# Worked Variants: A Minibinder for S-Adenosylmethionine Decarboxylase Proenzyme

Target, S-adenosylmethionine decarboxylase proenzyme from Candidatus Aenigmatarchaeota archaeon (possibly one domain of it): MGKLRNIQIIAEFYGCDPGLISRSDTVKKIINRAIRKSKLTKIRSHYHQFRPSGVTGVVLLAESHITMHSWPEYNYLALDLFSCGDKKKAKIAIEQLTKDFKPLRLKKQIVIRGL

Starting binder, a 66-residue minibinder: SAARAFRRGLRALFDLEDGKLSAEEAVRRAKQALREAGDERKKDFEKAVFPGFPRFAEFERLYRAS

The predicted pose of the binder on its target:
Amino acid sequence: MGKLRNIQIIAEFYGCDPGLISRSDTVKKIINRAIRKSKLTKIRSHYHQFRPSGVTGVVLLAESHITMHSWPEYNYLALDLFSCGDKKKAKIAIEQLTKDFKPLRLKKQIVIRGL
Amino acid sequence: SAARAFRRGLRALFDLEDGKLSAEEAVRRAKQALREAGDERKKDFEKAVFPGFPRFAEFERLYRAS
Repeated sequence: MGKLRNIQIIAEFYGCDPGLISRSDTVKKIINRAIRKSKLTKIRSHYHQFRPSGVTGVVLLAESHITMHSWPEYNYLALDLFSCGDKKKAKIAIEQLTKDFKPLRLKKQIVIRGL
Repeated sequence: SAARAFRRGLRALFDLEDGKLSAEEAVRRAKQALREAGDERKKDFEKAVFPGFPRFAEFERLYRAS
């Protein structure tokens, strides 16, 4: 009997340049690049632009999802990546996001989910 | 900008964590950065940063004492 195993990466991006996390179009481009580089498959996404700045985004992936919220006034972005069974793609996605959001510090937890 | 000044405050904390600054120098730089960021950002730094980073307890103690 096999076990269902998923991972959830809970990532804190501290000290991001505010210009990289303020606007939904910028955040969308960065996340789309990470999805492409990691070979994850995007189904659809929705990004909400807060006033005067800040973004909440949700991305439905073929077997997983990404959610995020940014607080540019604190240079902070919180992101969750839930991935069914493929740690390699999830790690590549987080690495690309770190490169593009340019945080001063990344803190992450990896949680194993499933049976 | 106020957000960029706030970022310099965070940099001082992370430089302290990385061993690049003493606690006293990190406090001095953070206070200077937060003066430039303004009172609202200073209050938010104290509310968001200190509770979110418990390993900076020595920094927080010196920051509040100075």

Every structure and outcome here is a computed prediction; no assay stands behind any of them.

The site on the target combines a loop (G15, C16, D17), strand residues (Y14, N75, Y76, L104, R105, K107), loop residue K102, and helix residues P18, P72, E73 and Y74. It offers aromatic rings, exposed backbone and a basic patch at R105 and K107.

In the starting model, the binder's helix 1 does most of the work. Its R7 reaches into the G15-D17 loop, and its side chain hydrogen-bonds to the backbone of G15 and K102. F6 touches Y74, L10 touches N75, and F14 lies against Y14, L104 and R105. E17 and D18 form salt bridges with R105. Helix 3 adds contacts to E73 and Y74. Each variant below is built on the current lead, which changes only when a variant surpasses it.

## 1. R4->Q with F14->L

Problem. Both positions are on helix 1 of the binder. What happens when R4 loses its charge and F14 its ring?

Solution. Computed binding goes down, and the starting design stays the lead. There, R4 pairs with the target's D17 and touches P18, while F14 covers Y14, L104 and R105. The variant's own pose is too uncertain to read contacts from. Losing a charge and an aromatic ring may both matter, but the pair can't be separated.

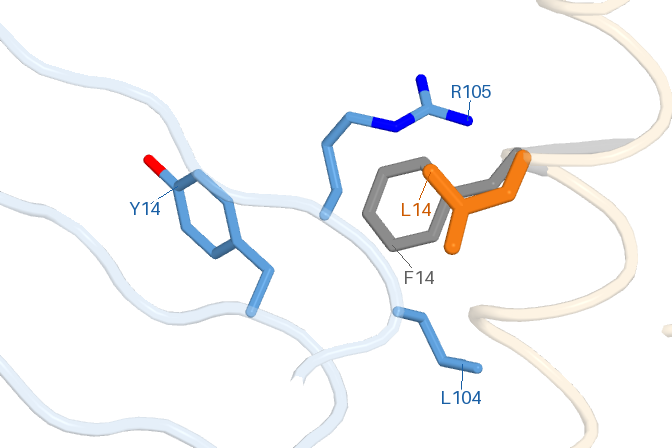
F14->L laid onto the earlier design's pose, with the old side chain gray, the new one orange and the target's Y14, L104 and R105 blue. These views use one predicted model apiece and draw its polar contacts as dashes; the text goes by what most predictions agree on, which may be fewer bonds.

## 2. F6->Y with R7->H

Problem. These are neighbors on helix 1. Can a tyrosine and a histidine replace phenylalanine and arginine?

Solution. The variant is inferior by the score, so the lead is unchanged. In the lead, F6 sits against the target's Y74, and R7 contacts the G15-D17 loop, N75 and L104. No reliable pose shows what Y6 and H7 do instead. Histidine is shorter than arginine and often uncharged, a possible reason for the drop, but Y6 changes at the same time.

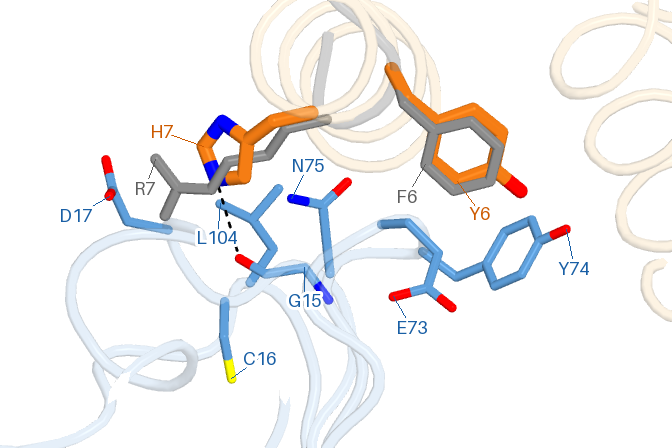
F6->Y and R7->H beside the target's G15, C16, D17, E73, Y74, N75 and L104.

## 3. R11->D with F14->L

Problem. R11 is one helical turn before F14. What if it becomes acidic while F14 becomes leucine?

Solution. Predicted binding is weaker, and the lead holds. R11 had rested on the target's L104, and F14 on Y14, L104 and R105. The variant's placement is again uncertain, so its new contacts are unknown. Aspartate is shorter than arginine and may cover L104 less well, though F14->L could equally be to blame.

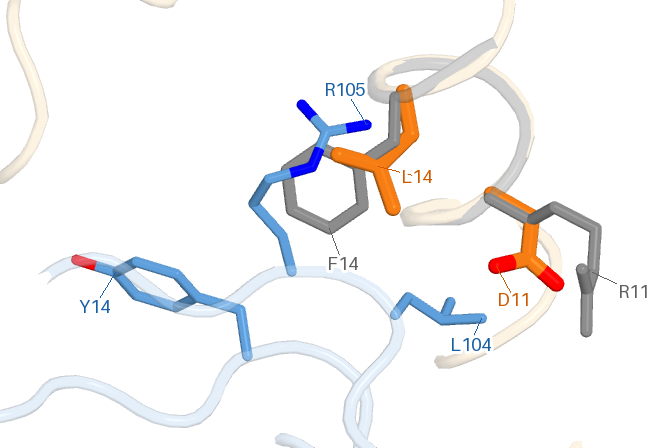
R11->D and F14->L laid onto the earlier design's pose, near the target's Y14, L104 and R105.

## 4. A37->S

Problem. A37 is on helix 2 of the binder. Does one added hydroxyl there matter?

Solution. Computed binding is essentially level, and the lead is kept as it was. Neither A37 nor S37 has a steady contact with the target, which fits so small an effect.

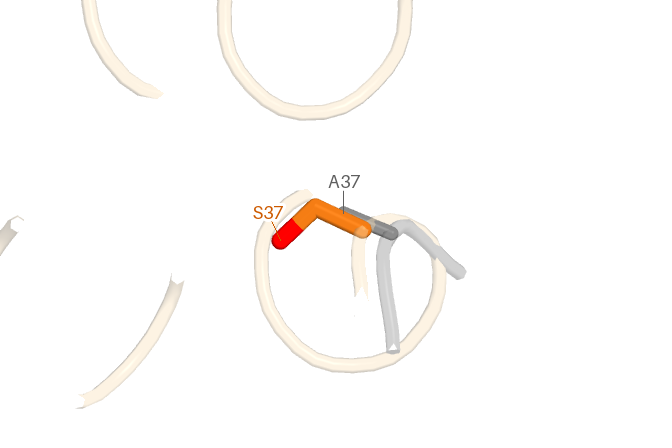
A37->S on helix 2, with no target residue close enough to be drawn.

## 5. E46->Y

Problem. E46 is on helix 3. What does exchanging its acid for a large aromatic do?

Solution. Predicted binding is stronger, and E46->Y enters the lead. Y46 itself has no steady contact with the target, nor had E46. Nearby, however, K42 and F45 now meet the target's Y74, and F45 also meets Y76, while D44 loses its contact with Y74. R55 no longer sits near the like-charged R105. The gain may come through a shifted helix 3, but the contacts don't prove it.

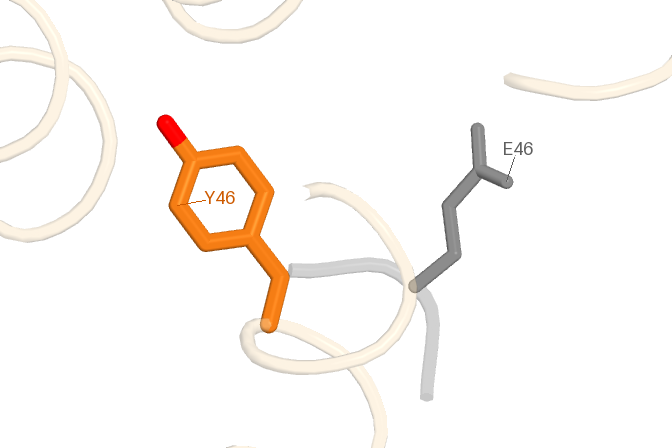
E46->Y, with the old binder laid onto the new pose and no target residue close enough to be drawn.

## 6. L10->A with K42->M

Problem. L10 is on helix 1 and K42 on helix 3. Can both be traded for uncharged side chains, one of them much smaller?

Solution. Computed binding goes down by a large margin, so the lead stays. L10 had covered the target's N75; A10 only grazes L104. K42 had hydrogen-bonded through its side chain to the backbone of E73 and touched Y74; M42 keeps just faint contact with both. F6 gains N75, which evidently does not compensate. Lost size at 10 and lost polarity at 42 are both plausible causes.

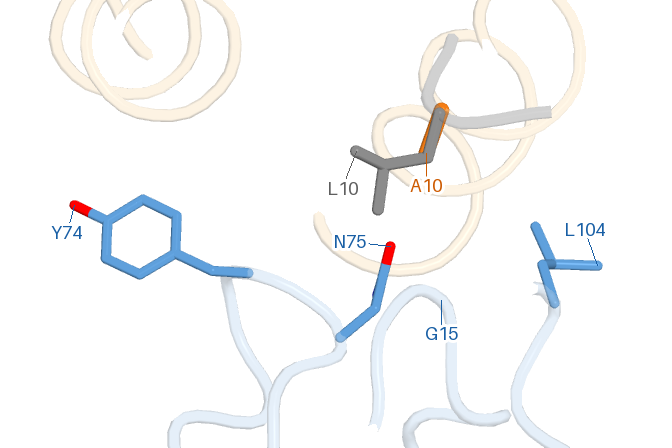
L10->A beside the target's G15, Y74, N75 and L104.

## 7. A3->F, R7->Q, V49->A and R55->K

Problem. This variant spans helix 1, helix 3 and a loop. How does the interface take four changes at once?

Solution. It is far inferior by the score, and none of the four is kept. F3 adds D17 to the target residues A3 touched, P18 and N75, but the backbone hydrogen bond to N75 goes. Q7 retains only a side-chain bond to the backbone of G15. A49 has a backbone hydrogen bond to Y14 where V49 had side-chain contact, and position 55 touches nothing steadily. E17 gains a salt bridge with K107, while L10 loses N75. The shrunken role of residue 7 is a likely contributor, not a proven one.

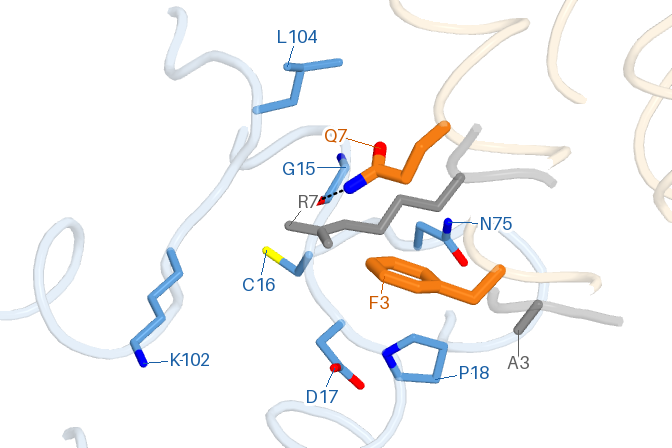
A3->F and R7->Q near the target's G15, C16, D17, P18, N75, K102 and L104.

## 8. D18->V

Problem. D18 is near the end of helix 1. Can its acid give way to a hydrophobic side chain?

Solution. By prediction, binding weakens, and D18 remains in the lead. D18 forms a salt bridge with the target's R105, whereas V18 has no steady contact. Since this is the only change, the drop belongs to it, and the lost charge pairing is the natural inference.

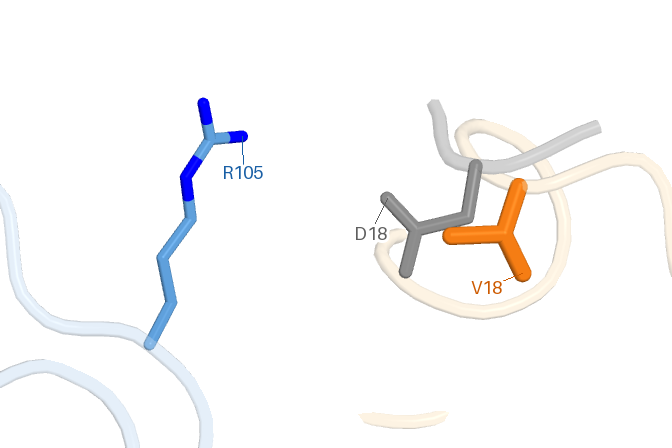
D18->V beside the target's R105.

## 9. L10->W with F53->R

Problem. Helix 1 receives a larger aromatic while a loop phenylalanine becomes arginine. What is the net effect?

Solution. Predicted binding is stronger, and both changes join the lead. W10 touches the target's Y14, G15 and N75, and its side chain hydrogen-bonds to the backbone of Y74; L10 had only N75. R53 gives up the contact F53 made with R105. E17 adds a salt bridge with K107, but F45 loses Y74 and Y76. Tryptophan's greater size probably helps, though R53's share is unknown.

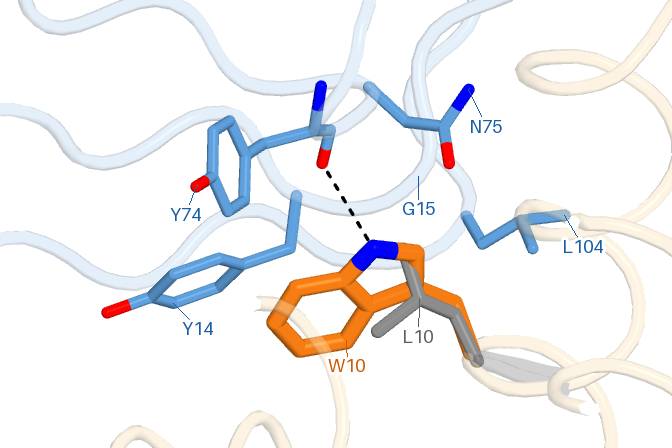
L10->W beside the target's Y14, G15, Y74, N75 and L104.

## 10. D15->A

Problem. D15 is on helix 1, next to F14. Is its charge needed?

Solution. The variant is inferior by the score, and the lead keeps D15. Neither residue has a steady contact with the target, so the interface doesn't explain the decline.

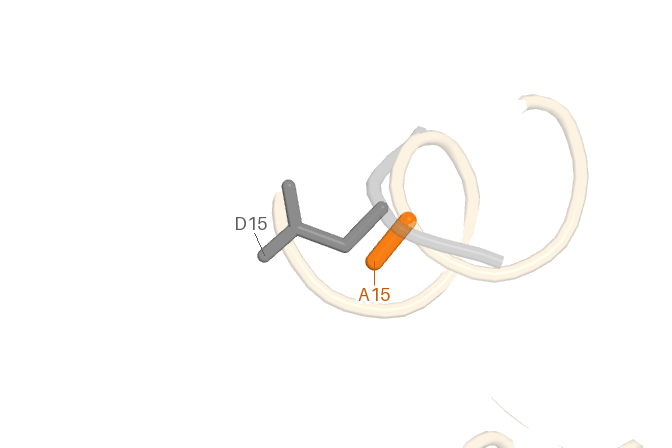
D15->A on helix 1, with no target residue close enough to be drawn.

## 11. A3->Q with R7->M

Problem. Position 3 becomes larger and polar, and position 7 loses its charge. Does the start of helix 1 tolerate this?

Solution. Computed binding falls steeply, so the lead is unchanged. Q3 keeps A3's contacts with the target's P18 and N75 and adds E73. M7 still touches C16, D17, N75 and L104, but loses the side-chain hydrogen bonds to the backbone of G15 and K102. F45 regains Y74, while R53 comes near the like-charged K107. Methionine cannot replace arginine's polar bonds, a probable factor in the fall.

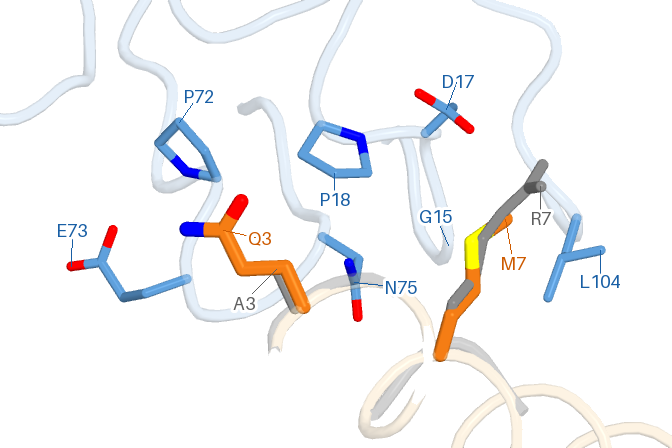
A3->Q and R7->M near the target's G15, D17, P18, P72, E73, N75 and L104.

## 12. F6->L with F14->Y

Problem. One helix 1 phenylalanine loses its ring, and another gains a hydroxyl. How does the pair fare?

Solution. Predicted binding is much weaker, and the lead stands. Y14 of the binder keeps F14's contacts with the target's Y14, L104 and R105. L6, however, only skims E73, Y74 and N75. Other contacts go too: R7's backbone bond to N75, W10's contact with Y14 and E17's salt bridge with K107. The missing ring at 6 is the more visible loss, but the changes are not isolated.

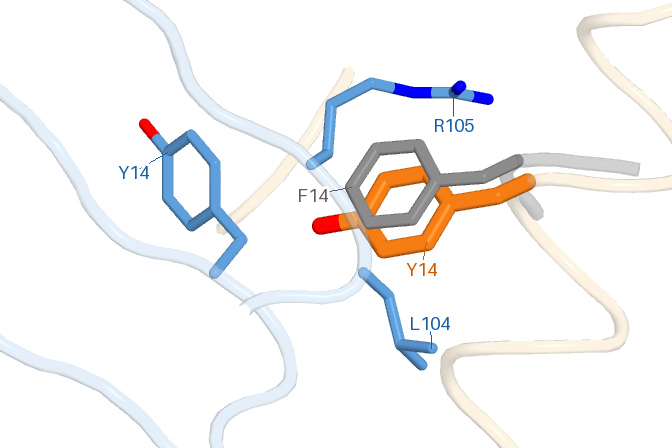
F14->Y beside the target's Y14, L104 and R105.

## 13. K47->F with P51->S

Problem. K47 is on helix 3 and P51 in the following loop. Can changes here affect binding?

Solution. Computed binding goes up, and both changes are carried forward. Neither new residue touches the target steadily, and neither did the old ones. F45 recovers Y74 and Y76, but E17 loses K107 and R53 sits near the like-charged R105. With such mixed shifts, the cause stays open.

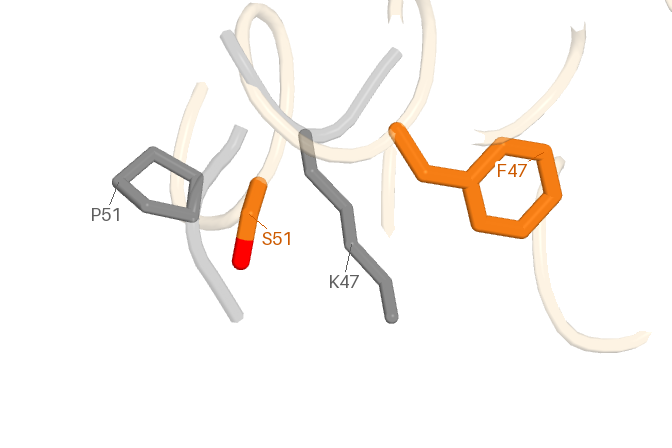
K47->F and P51->S, with no target residue close enough to be drawn.

## 14. R7->T

Problem. R7 now changes alone. Can a short, polar side chain serve in its place?

Solution. The variant is far inferior by the score, and R7 stays. T7 hydrogen-bonds to the target's N75 through both backbone and side chain, but the arginine's bonds to the backbone of G15 and K102 vanish, as do its contacts with C16, D17 and L104. Threonine is probably too short to span this area.

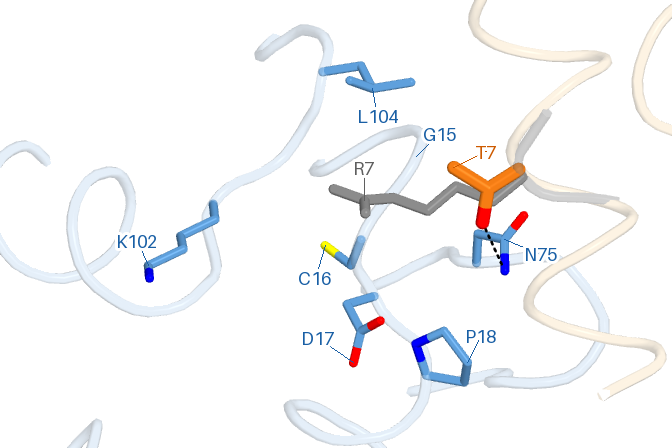
R7->T near the target's G15, C16, D17, P18, N75, K102 and L104.

## 15. F6->M

Problem. Can a flexible, nonaromatic side chain stand in for F6?

Solution. Predicted binding is weaker, so the lead retains F6. M6 still touches the target's Y74, but W10 loses Y14. As the only change, it carries the blame; the lost aromatic ring is a reasonable explanation.

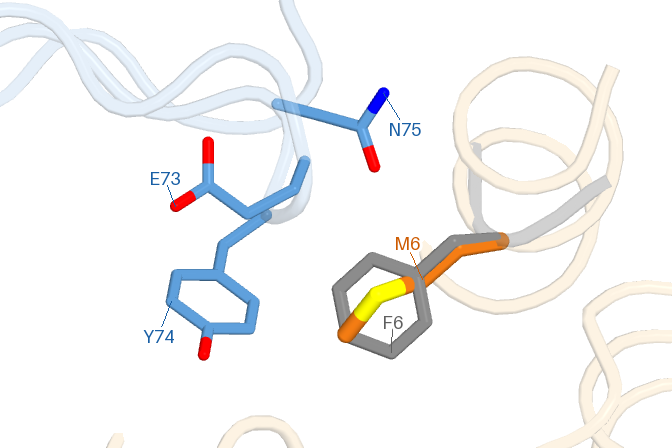
F6->M beside the target's E73, Y74 and N75.

## 16. A2->S, F6->Y, D15->A and A37->S

Problem. Three helix 1 changes meet one on helix 2. What is their combined effect?

Solution. The variant is superior by the score, and all four changes enter the lead. Y6 preserves F6's contact with the target's Y74, and R53 moves away from R105. Positions 2, 15 and 37 touch nothing steadily, before or after. Tyrosine keeps the ring at 6, but the contacts don't show which change brings the gain.

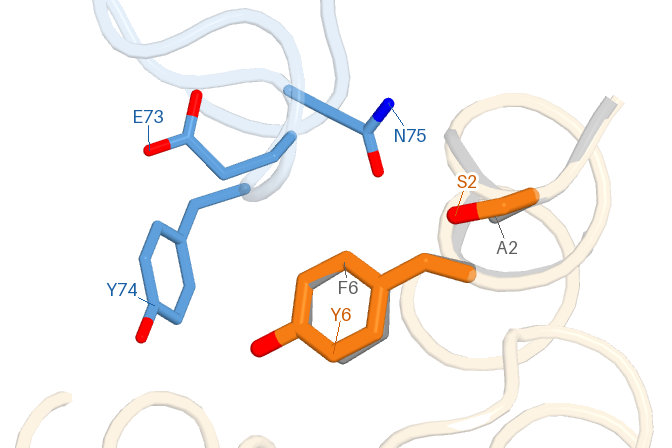
F6->Y and A2->S near the target's E73, Y74 and N75.

## The overall best

The last variant is the best overall, and its computed binding is far above the starting design's: SSARAYRRGWRALFALEDGKLSAEEAVRRAKQALRESGDERKKDFYFAVFSGRPRFAEFERLYRAS

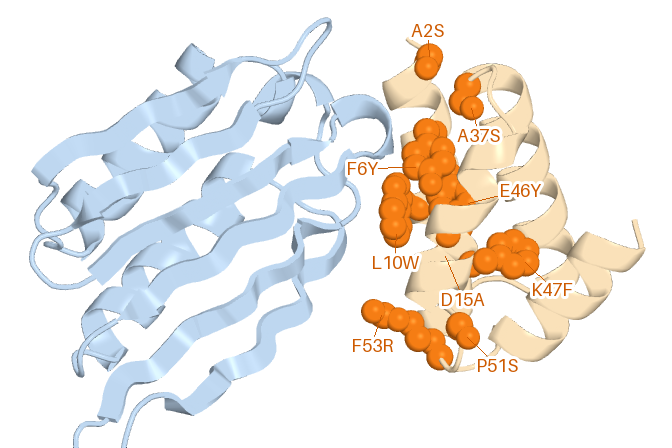
The whole final complex, with the target pale blue, the binder pale orange and the side chains that differ from the start shown as orange spheres.

## What this target wants from a binder

The predictions favor a helix 1 centered on R7. Histidine, glutamine, methionine and threonine all accompany losses there, and threonine does so alone. A long, charged side chain that can bond to the backbone of G15 and K102 suits the site.

Around it, position 6 favors an aromatic ring against Y74: methionine alone is worse, and tyrosine appears in both a losing and a winning group. Position 10 favors bulk, with tryptophan in a winning pair and alanine in a losing one. F14 is best kept aromatic, although leucine was tried only alongside other changes. An acid at 18 suits R105, and E17 offers similar pairing.

On helix 3, K42 and F45 address E73, Y74 and Y76. Changes at 46, 47 and 51 show that residues without steady target contact can still matter. D15->A, worse alone yet present in the best design, warns that context counts.

The predictions advise against shortening R7, removing the ring at 6 or dropping the acid at 18. Positive charge near R105 and K107 looks unhelpful in principle, yet R53 belongs to the best design, so that caution remains tentative.